Q: The target is the DNA-binding transcriptional regulator BolA from Gammaproteobacteria.

Its sequence is: MNIEQIITGKVTAALLPTHLEVINESHMHSVPVNSETHFKVVVVSEAFVGKRPVQRHQMVYGILAEELQGGVHALALHTYSPQEWSGVAPDSPLCRGGSKASH

The starting minibinder is: SNEEKAKLVLRIMLSLGQFERGKHEDIYQTHLEDALELAEDNPNASLSEIVEKFFSIVFPDDKEIIAEAIKIAKEIENQ

Co-folded model of the target and the binder:
């Protein structure tokens, strides 16, 4: 499996997300072709309810610790509770004070 | 200030070759927000304490990078 598939599988198993996007953004960062070093992860999970952004990011980094040691250099994380995702328009992130992620 | 501490955390991360700011701006902003939140939540913490917390969150199983980051932070504190 490639790194994108590994990230998808691990996050799915650990956080049971209602929405998950894993996007290889290495090509946007002047790295070698076919690099898998930089990813954007958009994850919506009930596990984030009552947690602040650092706590949510800490959960994701812990899940992906092996990948971060191996070849993934960094993650751009966009973490939401289901209420933040479904009850707030995607274009109005400042309205709720949740995750600072944008689309 | 808390912003200055957060930027120093990111400078240490860059110096350890983890990414290049000009090429990885969205990742830099993600980490800056995390470092700033840690500094705001720990207003009495030293730079090395914030660095320890930040690197332990981002690289929880990499004791070597955590230790090196703390060493650099303490050098900065002693300047």
């Amino acid at each position: 499996m490639n790194i994108e598939q590994i990230i998808t599988g691990k996050v799915t198993a650990a956080l049971l997300p209602t929405h998950l996007e894993v996007i290889n953004e290495s090509h946007m960062h002047s790295v070698p072709v076919n690099s898998e070093t930089h990813f954007k992860v958009v994850v919506v999970s009930e596990a984030f309810v009552g947690k602040r952004p650092v706590q949510r990011h800490q959960m994701v980094y812990g899940i992906l610790a092996e990948e971060l040691q191996g070849g993934v250099h960094a993650l751009a994380l966009h973490t939401y509770s289901p209420q933040e995702w479904s009850g707030v328009a995607p274009d109005s992130p400042l309205c709720r004070g949740g995750s600072k992620a944008s689309h | 200030s808390n912003e200055e501490k957060a930027k120093l955390v990111l400078r240490i991360m860059l110096s350890l070759g983890q990414f290049e700011r000009g090429k990885h701006e969205d990742i830099y902003q993600t980490h800056l927000e995390d470092a700033l939140e840690l500094a705001e939540d720990n207003p009495n913490a030293s730079l090395s304490e914030i660095v320890e917390k930040f690197f332990s969150i981002v690289f929880p199983d990499d004791k070597e990078i955590i230790a090196e980051a703390i060493k650099i932070a303490k050098e900065i504190e002693n300047q």

All structures and binding outcomes here are computed predictions, not laboratory measurements. What does E33→W do to the binder?

A: The modelled interface deteriorates, so the start remains the running best. E33, in the binder's second helix, has no stable target contact, yet with tryptophan the complex cannot be placed reliably. The contacts do not explain why.

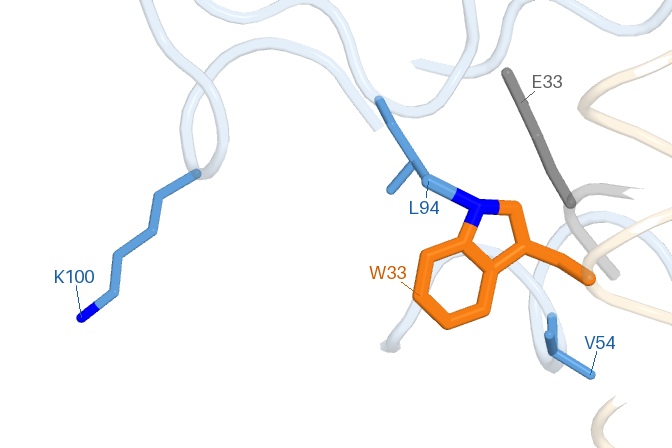
E33→W with target V54, L94 and K100, showing the old side chain in gray, the new in orange and target residues in blue. Here and below, any dashes link polar atoms that lie close in one sampled model; some don't hold up in repeat predictions, and the text doesn't count them.

Q: What about E37→D + I57→V?

A: The modelled interface holds level, and neither substitution is kept. Aspartate preserves the salt bridge to target R52 and the hydrogen bond to the backbone of target V54. In the third helix, the smaller valine lies against target V54 and Q58 instead of Q58 and Y61. Elsewhere, binder T30 and D34 gain hydrogen bonds while P60 leaves target A65.

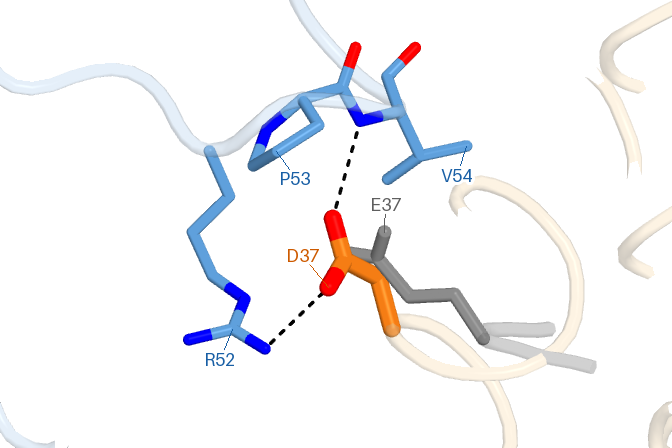
E37→D with target R52, P53 and V54.

Q: And Q18→N?

A: Little changes in the modelled interface, so glutamine stays. Either amide at this loop position only grazes target H73.

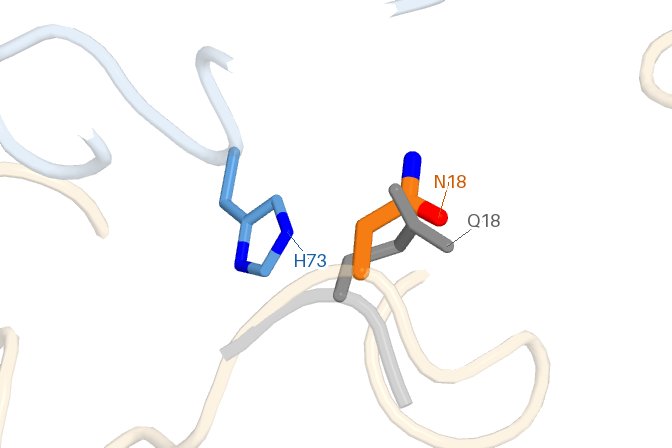
Q18→N with target H73.

Q: How does H24→F fare?

A: The modelled interface is about as good as before, and histidine stays. It rests against target H29 and H38, whereas phenylalanine finds no lasting partner. A new hydrogen bond from binder T30 to the backbone of target L77 may offset that loss.

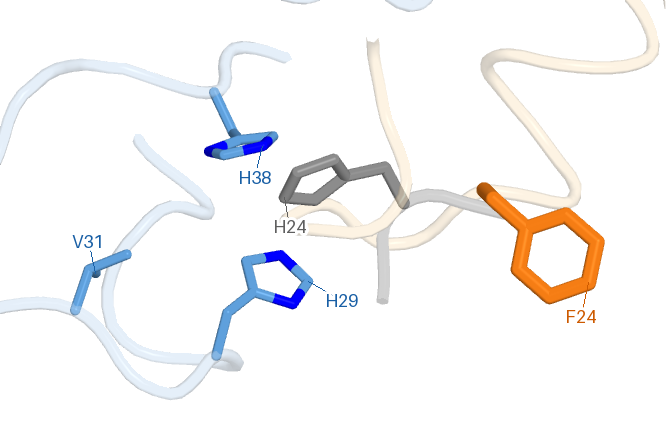
H24→F with target H29, V31 and H38.

Q: What happens with H24→L + V58→W?

A: The pair is dropped because the modelled interface deteriorates. Binder H24 meets target H29 and H38, and binder V58 leans on target Y61, but the variant has no dependable binding arrangement. Tryptophan may crowd Y61, though either substitution could be responsible.

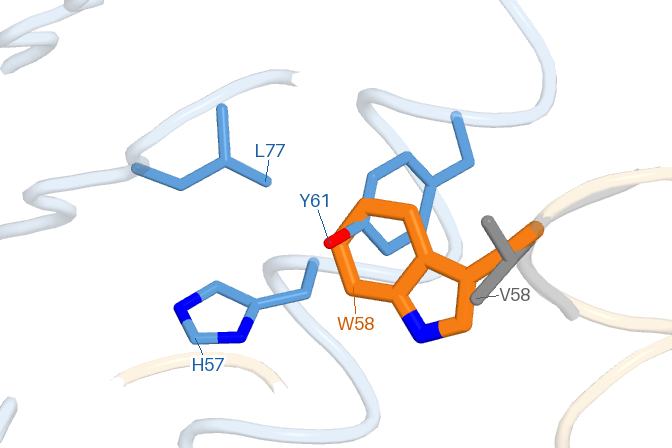
V58→W, laid onto the earlier design's pose, with target H57, Y61 and L77.

Q: And G17→Q + K23→L?

A: This step leaves the modelled interface much the same and is not carried forward. Glutamine brushes target H73, where glycine has no regular contact. Leucine trades position 23's backbone hydrogen bond to target H29 for glancing contact with target H29 and A74.

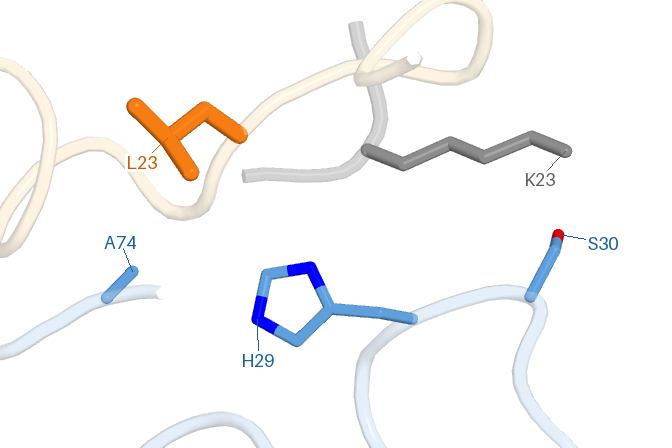
K23→L with target H29, S30 and A74.

Q: What does F59→Y do?

A: The modelled interface improves greatly, making this the running best. Phenylalanine in this loop has no consistent partner, but tyrosine sits against target L68 and hydrogen-bonds to the backbone of target H73. Its added hydroxyl probably anchors the ring by satisfying an exposed backbone group. Another binder loop engages too: Q18 hydrogen-bonds to target H38 and H73, and binder F19 meets target A74.

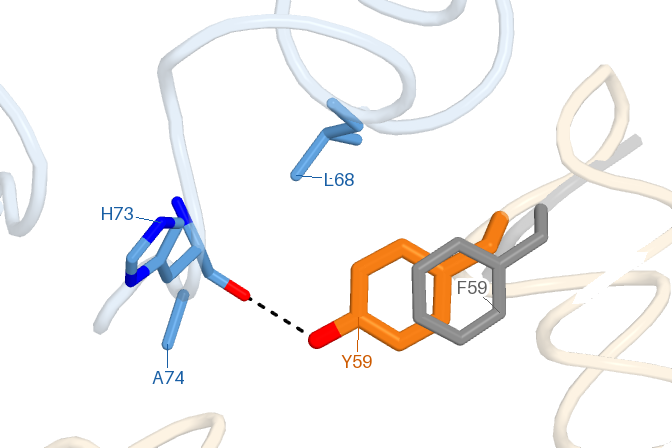
F59→Y with target L68, H73 and A74.

Q: How about E37→K?

A: Here the modelled interface deteriorates sharply, with no trustworthy placement of the binder, so glutamate stays. Binder E37 forms a salt bridge with target R52 and hydrogen-bonds to the backbone of target V54. Lysine would bring positive charge toward that arginine and cannot accept a hydrogen bond with its charged side chain, which likely explains the result.

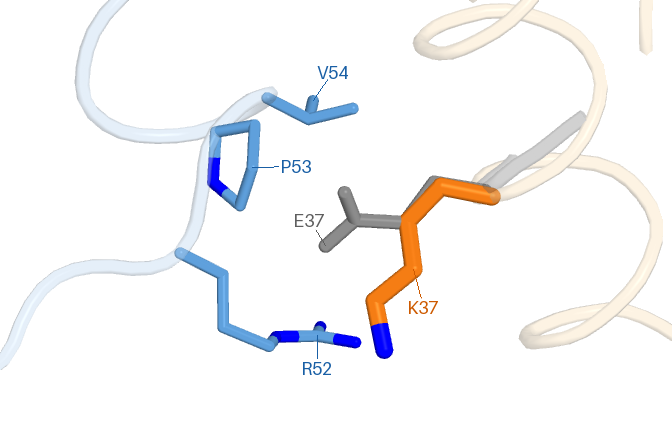
E37→K, laid onto the earlier design's pose, with target R52, P53 and V54.

Q: What comes of Q18→L + D62→N?

A: The modelled interface improves, and both join the running best. Leucine keeps the backbone hydrogen bond to target H38 but loses glutamine's bond to target H73. Asparagine touches target Q69 just as aspartate does, without the charge. These contacts neither explain the gain nor show which substitution earns it.

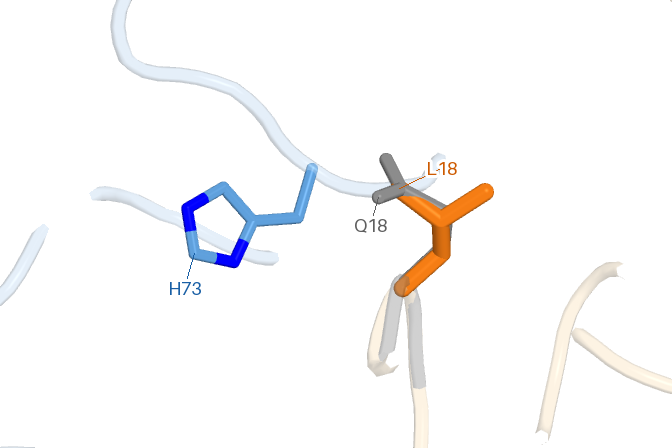
Q18→L with target H73.

Q: And K23→E + D61→R?

A: Both are carried forward, as the modelled interface improves. Lysine rests on target M28, while glutamate only skims target H27, M28 and H29. Arginine retains position 61's contacts with target A65 and Q69, including the backbone hydrogen bond to Q69. Binder H24 gains a hydrogen bond to the backbone of target E25, so the benefit may be indirect.

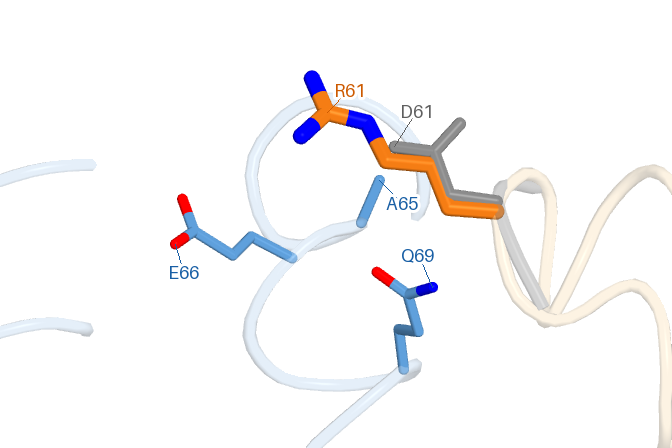
D61→R with target A65, E66 and Q69.

Q: What is the effect of E23→L + I57→Y?

A: The modelled interface deteriorates, and the running best stands. Position 23 remains at the fringe of the contact. Tyrosine at 57 keeps target Q58 but loses Y61, and binder E37 loses its hydrogen bond to target V54. The larger ring may shift the helices, although it is not tested alone.

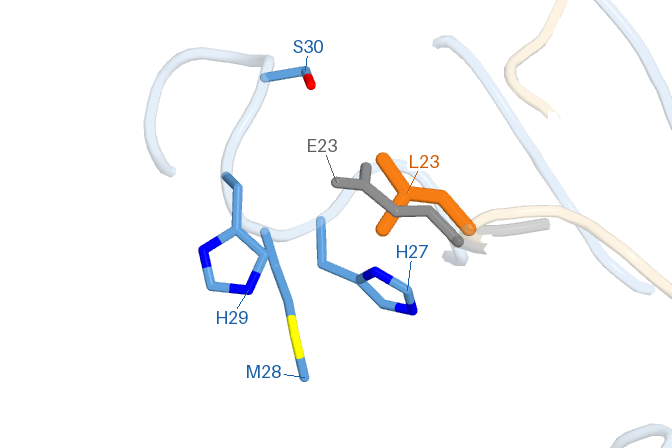
E23→L with target H27, M28, H29 and S30.

Q: What about L18→Q + E37→D?

A: A large deterioration of the modelled interface rules out this pair. Glutamine regains its hydrogen bond to target H73. Aspartate keeps the salt bridge to target R52 but loses the packing against it and the bond to target V54's backbone. Shorter reach may matter now, but aspartate is tolerated earlier alongside I57→V, so it cannot take the blame alone.

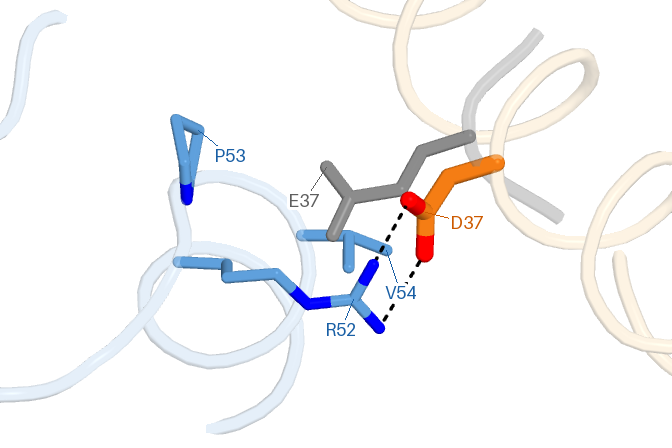
E37→D with target R52, P53 and V54.

Q: And E25→P in the binder?

A: The modelled interface deteriorates severely, so proline is discarded. Neither residue holds a target contact, yet binder L18, F19 and I27 lose contacts with target H38, A74 and L75, respectively. Proline restricts the backbone and may distort the start of the second helix and the preceding loop.

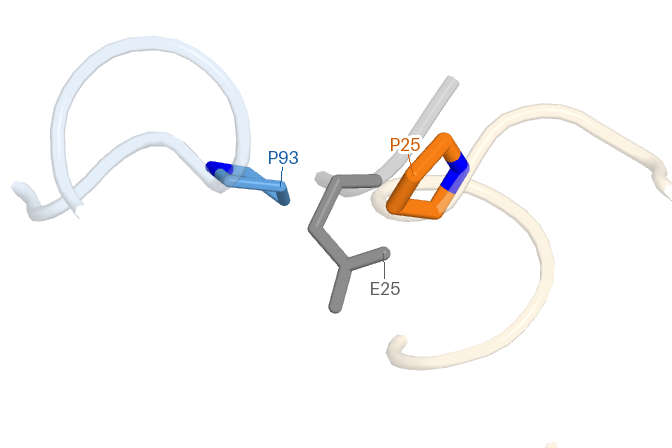
Binder E25→P with target P93.

Q: What does H24→D + R61→D do?

A: Both are dropped, since the modelled interface deteriorates. Aspartate at 24 hydrogen-bonds to target H29 but gives up histidine's contacts with target E25 and H38. Aspartate at 61 still touches target A65 and Q69 but loses the backbone hydrogen bond. New hydrogen bonds from binder E20, D26 and N62 apparently do not compensate.

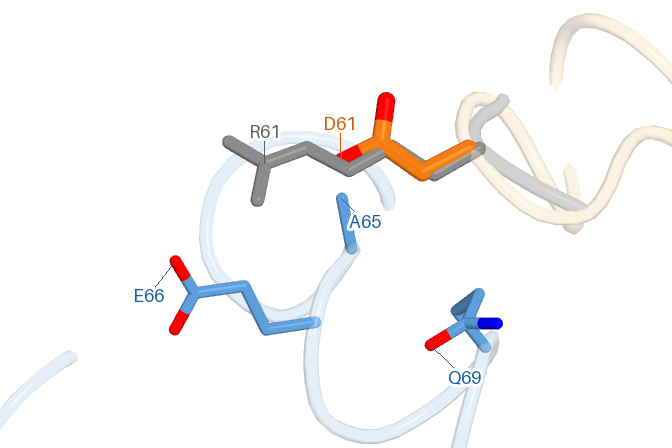
R61→D with target A65, E66 and Q69.

Q: How does T30→L + P60→M turn out?

A: With these, the modelled interface deteriorates markedly, and neither stays. Leucine still meets target A76 and L77 but lacks threonine's hydroxyl for bonding to the L77 backbone. Methionine reaches beyond target A65 to Y61 and G62. Binder L18 and H24 lose hydrogen bonds and binder F19 leaves target A74, while binder E23 and L38 gain contacts with target H29 and V54, respectively. The gains apparently cannot make up for the lost contacts or, perhaps, the loss of proline's rigidity.

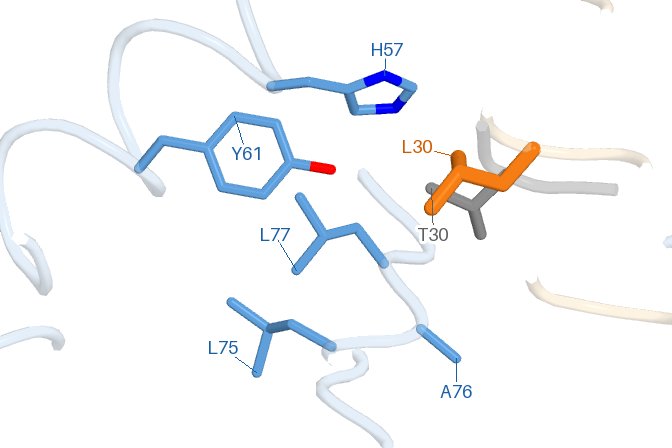
T30→L with target H57, Y61, L75, A76 and L77.

Q: And T30→S + H31→N?

A: The modelled interface improves, and both are kept. Serine preserves the hydrogen bond to target L77's backbone and the contact with A76. Histidine only grazes target Y61 and L75, whereas asparagine hydrogen-bonds to the L75 backbone. Together, these small polar side chains seem well suited to the strand's exposed edge.

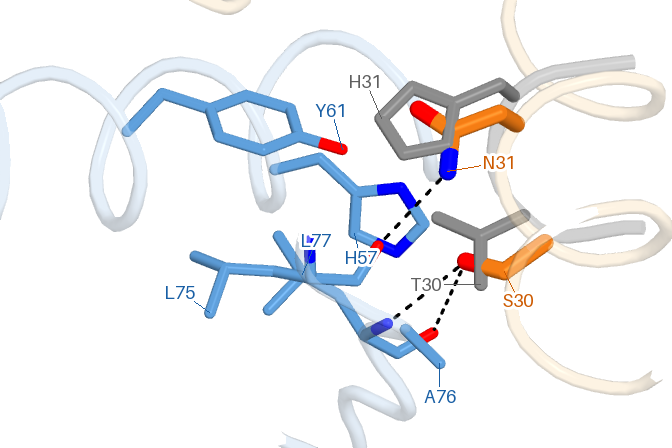
T30→S + H31→N with target H57, Y61, L75, A76 and L77.

Q: Which design is best overall?

A: The one carrying Q18→L + K23→E + T30→S + H31→N + F59→Y + D61→R + D62→N. Its modelled interface is confident and greatly improved over the start.

Its sequence is: SNEEKAKLVLRIMLSLGLFERGEHEDIYQSNLEDALELAEDNPNASLSEIVEKFFSIVYPRNKEIIAEAIKIAKEIENQ

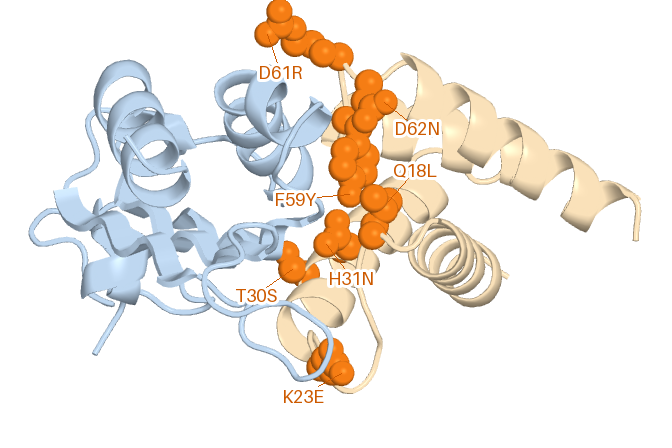
The final complex, with the target pale blue, the binder pale orange and side chains that differ from the start as orange spheres.

Q: What does this target want from a binder?

A: The predictions favor side chains that hydrogen-bond to the target's backbone: above all tyrosine at 59 for target H73, then serine at 30 and asparagine at 31, as a pair, for target L77 and L75. They favor acidic residues along the second helix, with binder E37 and D41 facing target R52 and binder D34 facing target H57. Nonpolar packing comes from binder I27 on target A74 to A76, and binder I57 and V58 on target Y61.

They disfavor lysine at binder position 37, proline at 25 and tryptophan at 33. On the weaker evidence of paired substitutions, they also disfavor large aromatics at 57 or 58, aspartate at 24 and losing the hydroxyl at 30.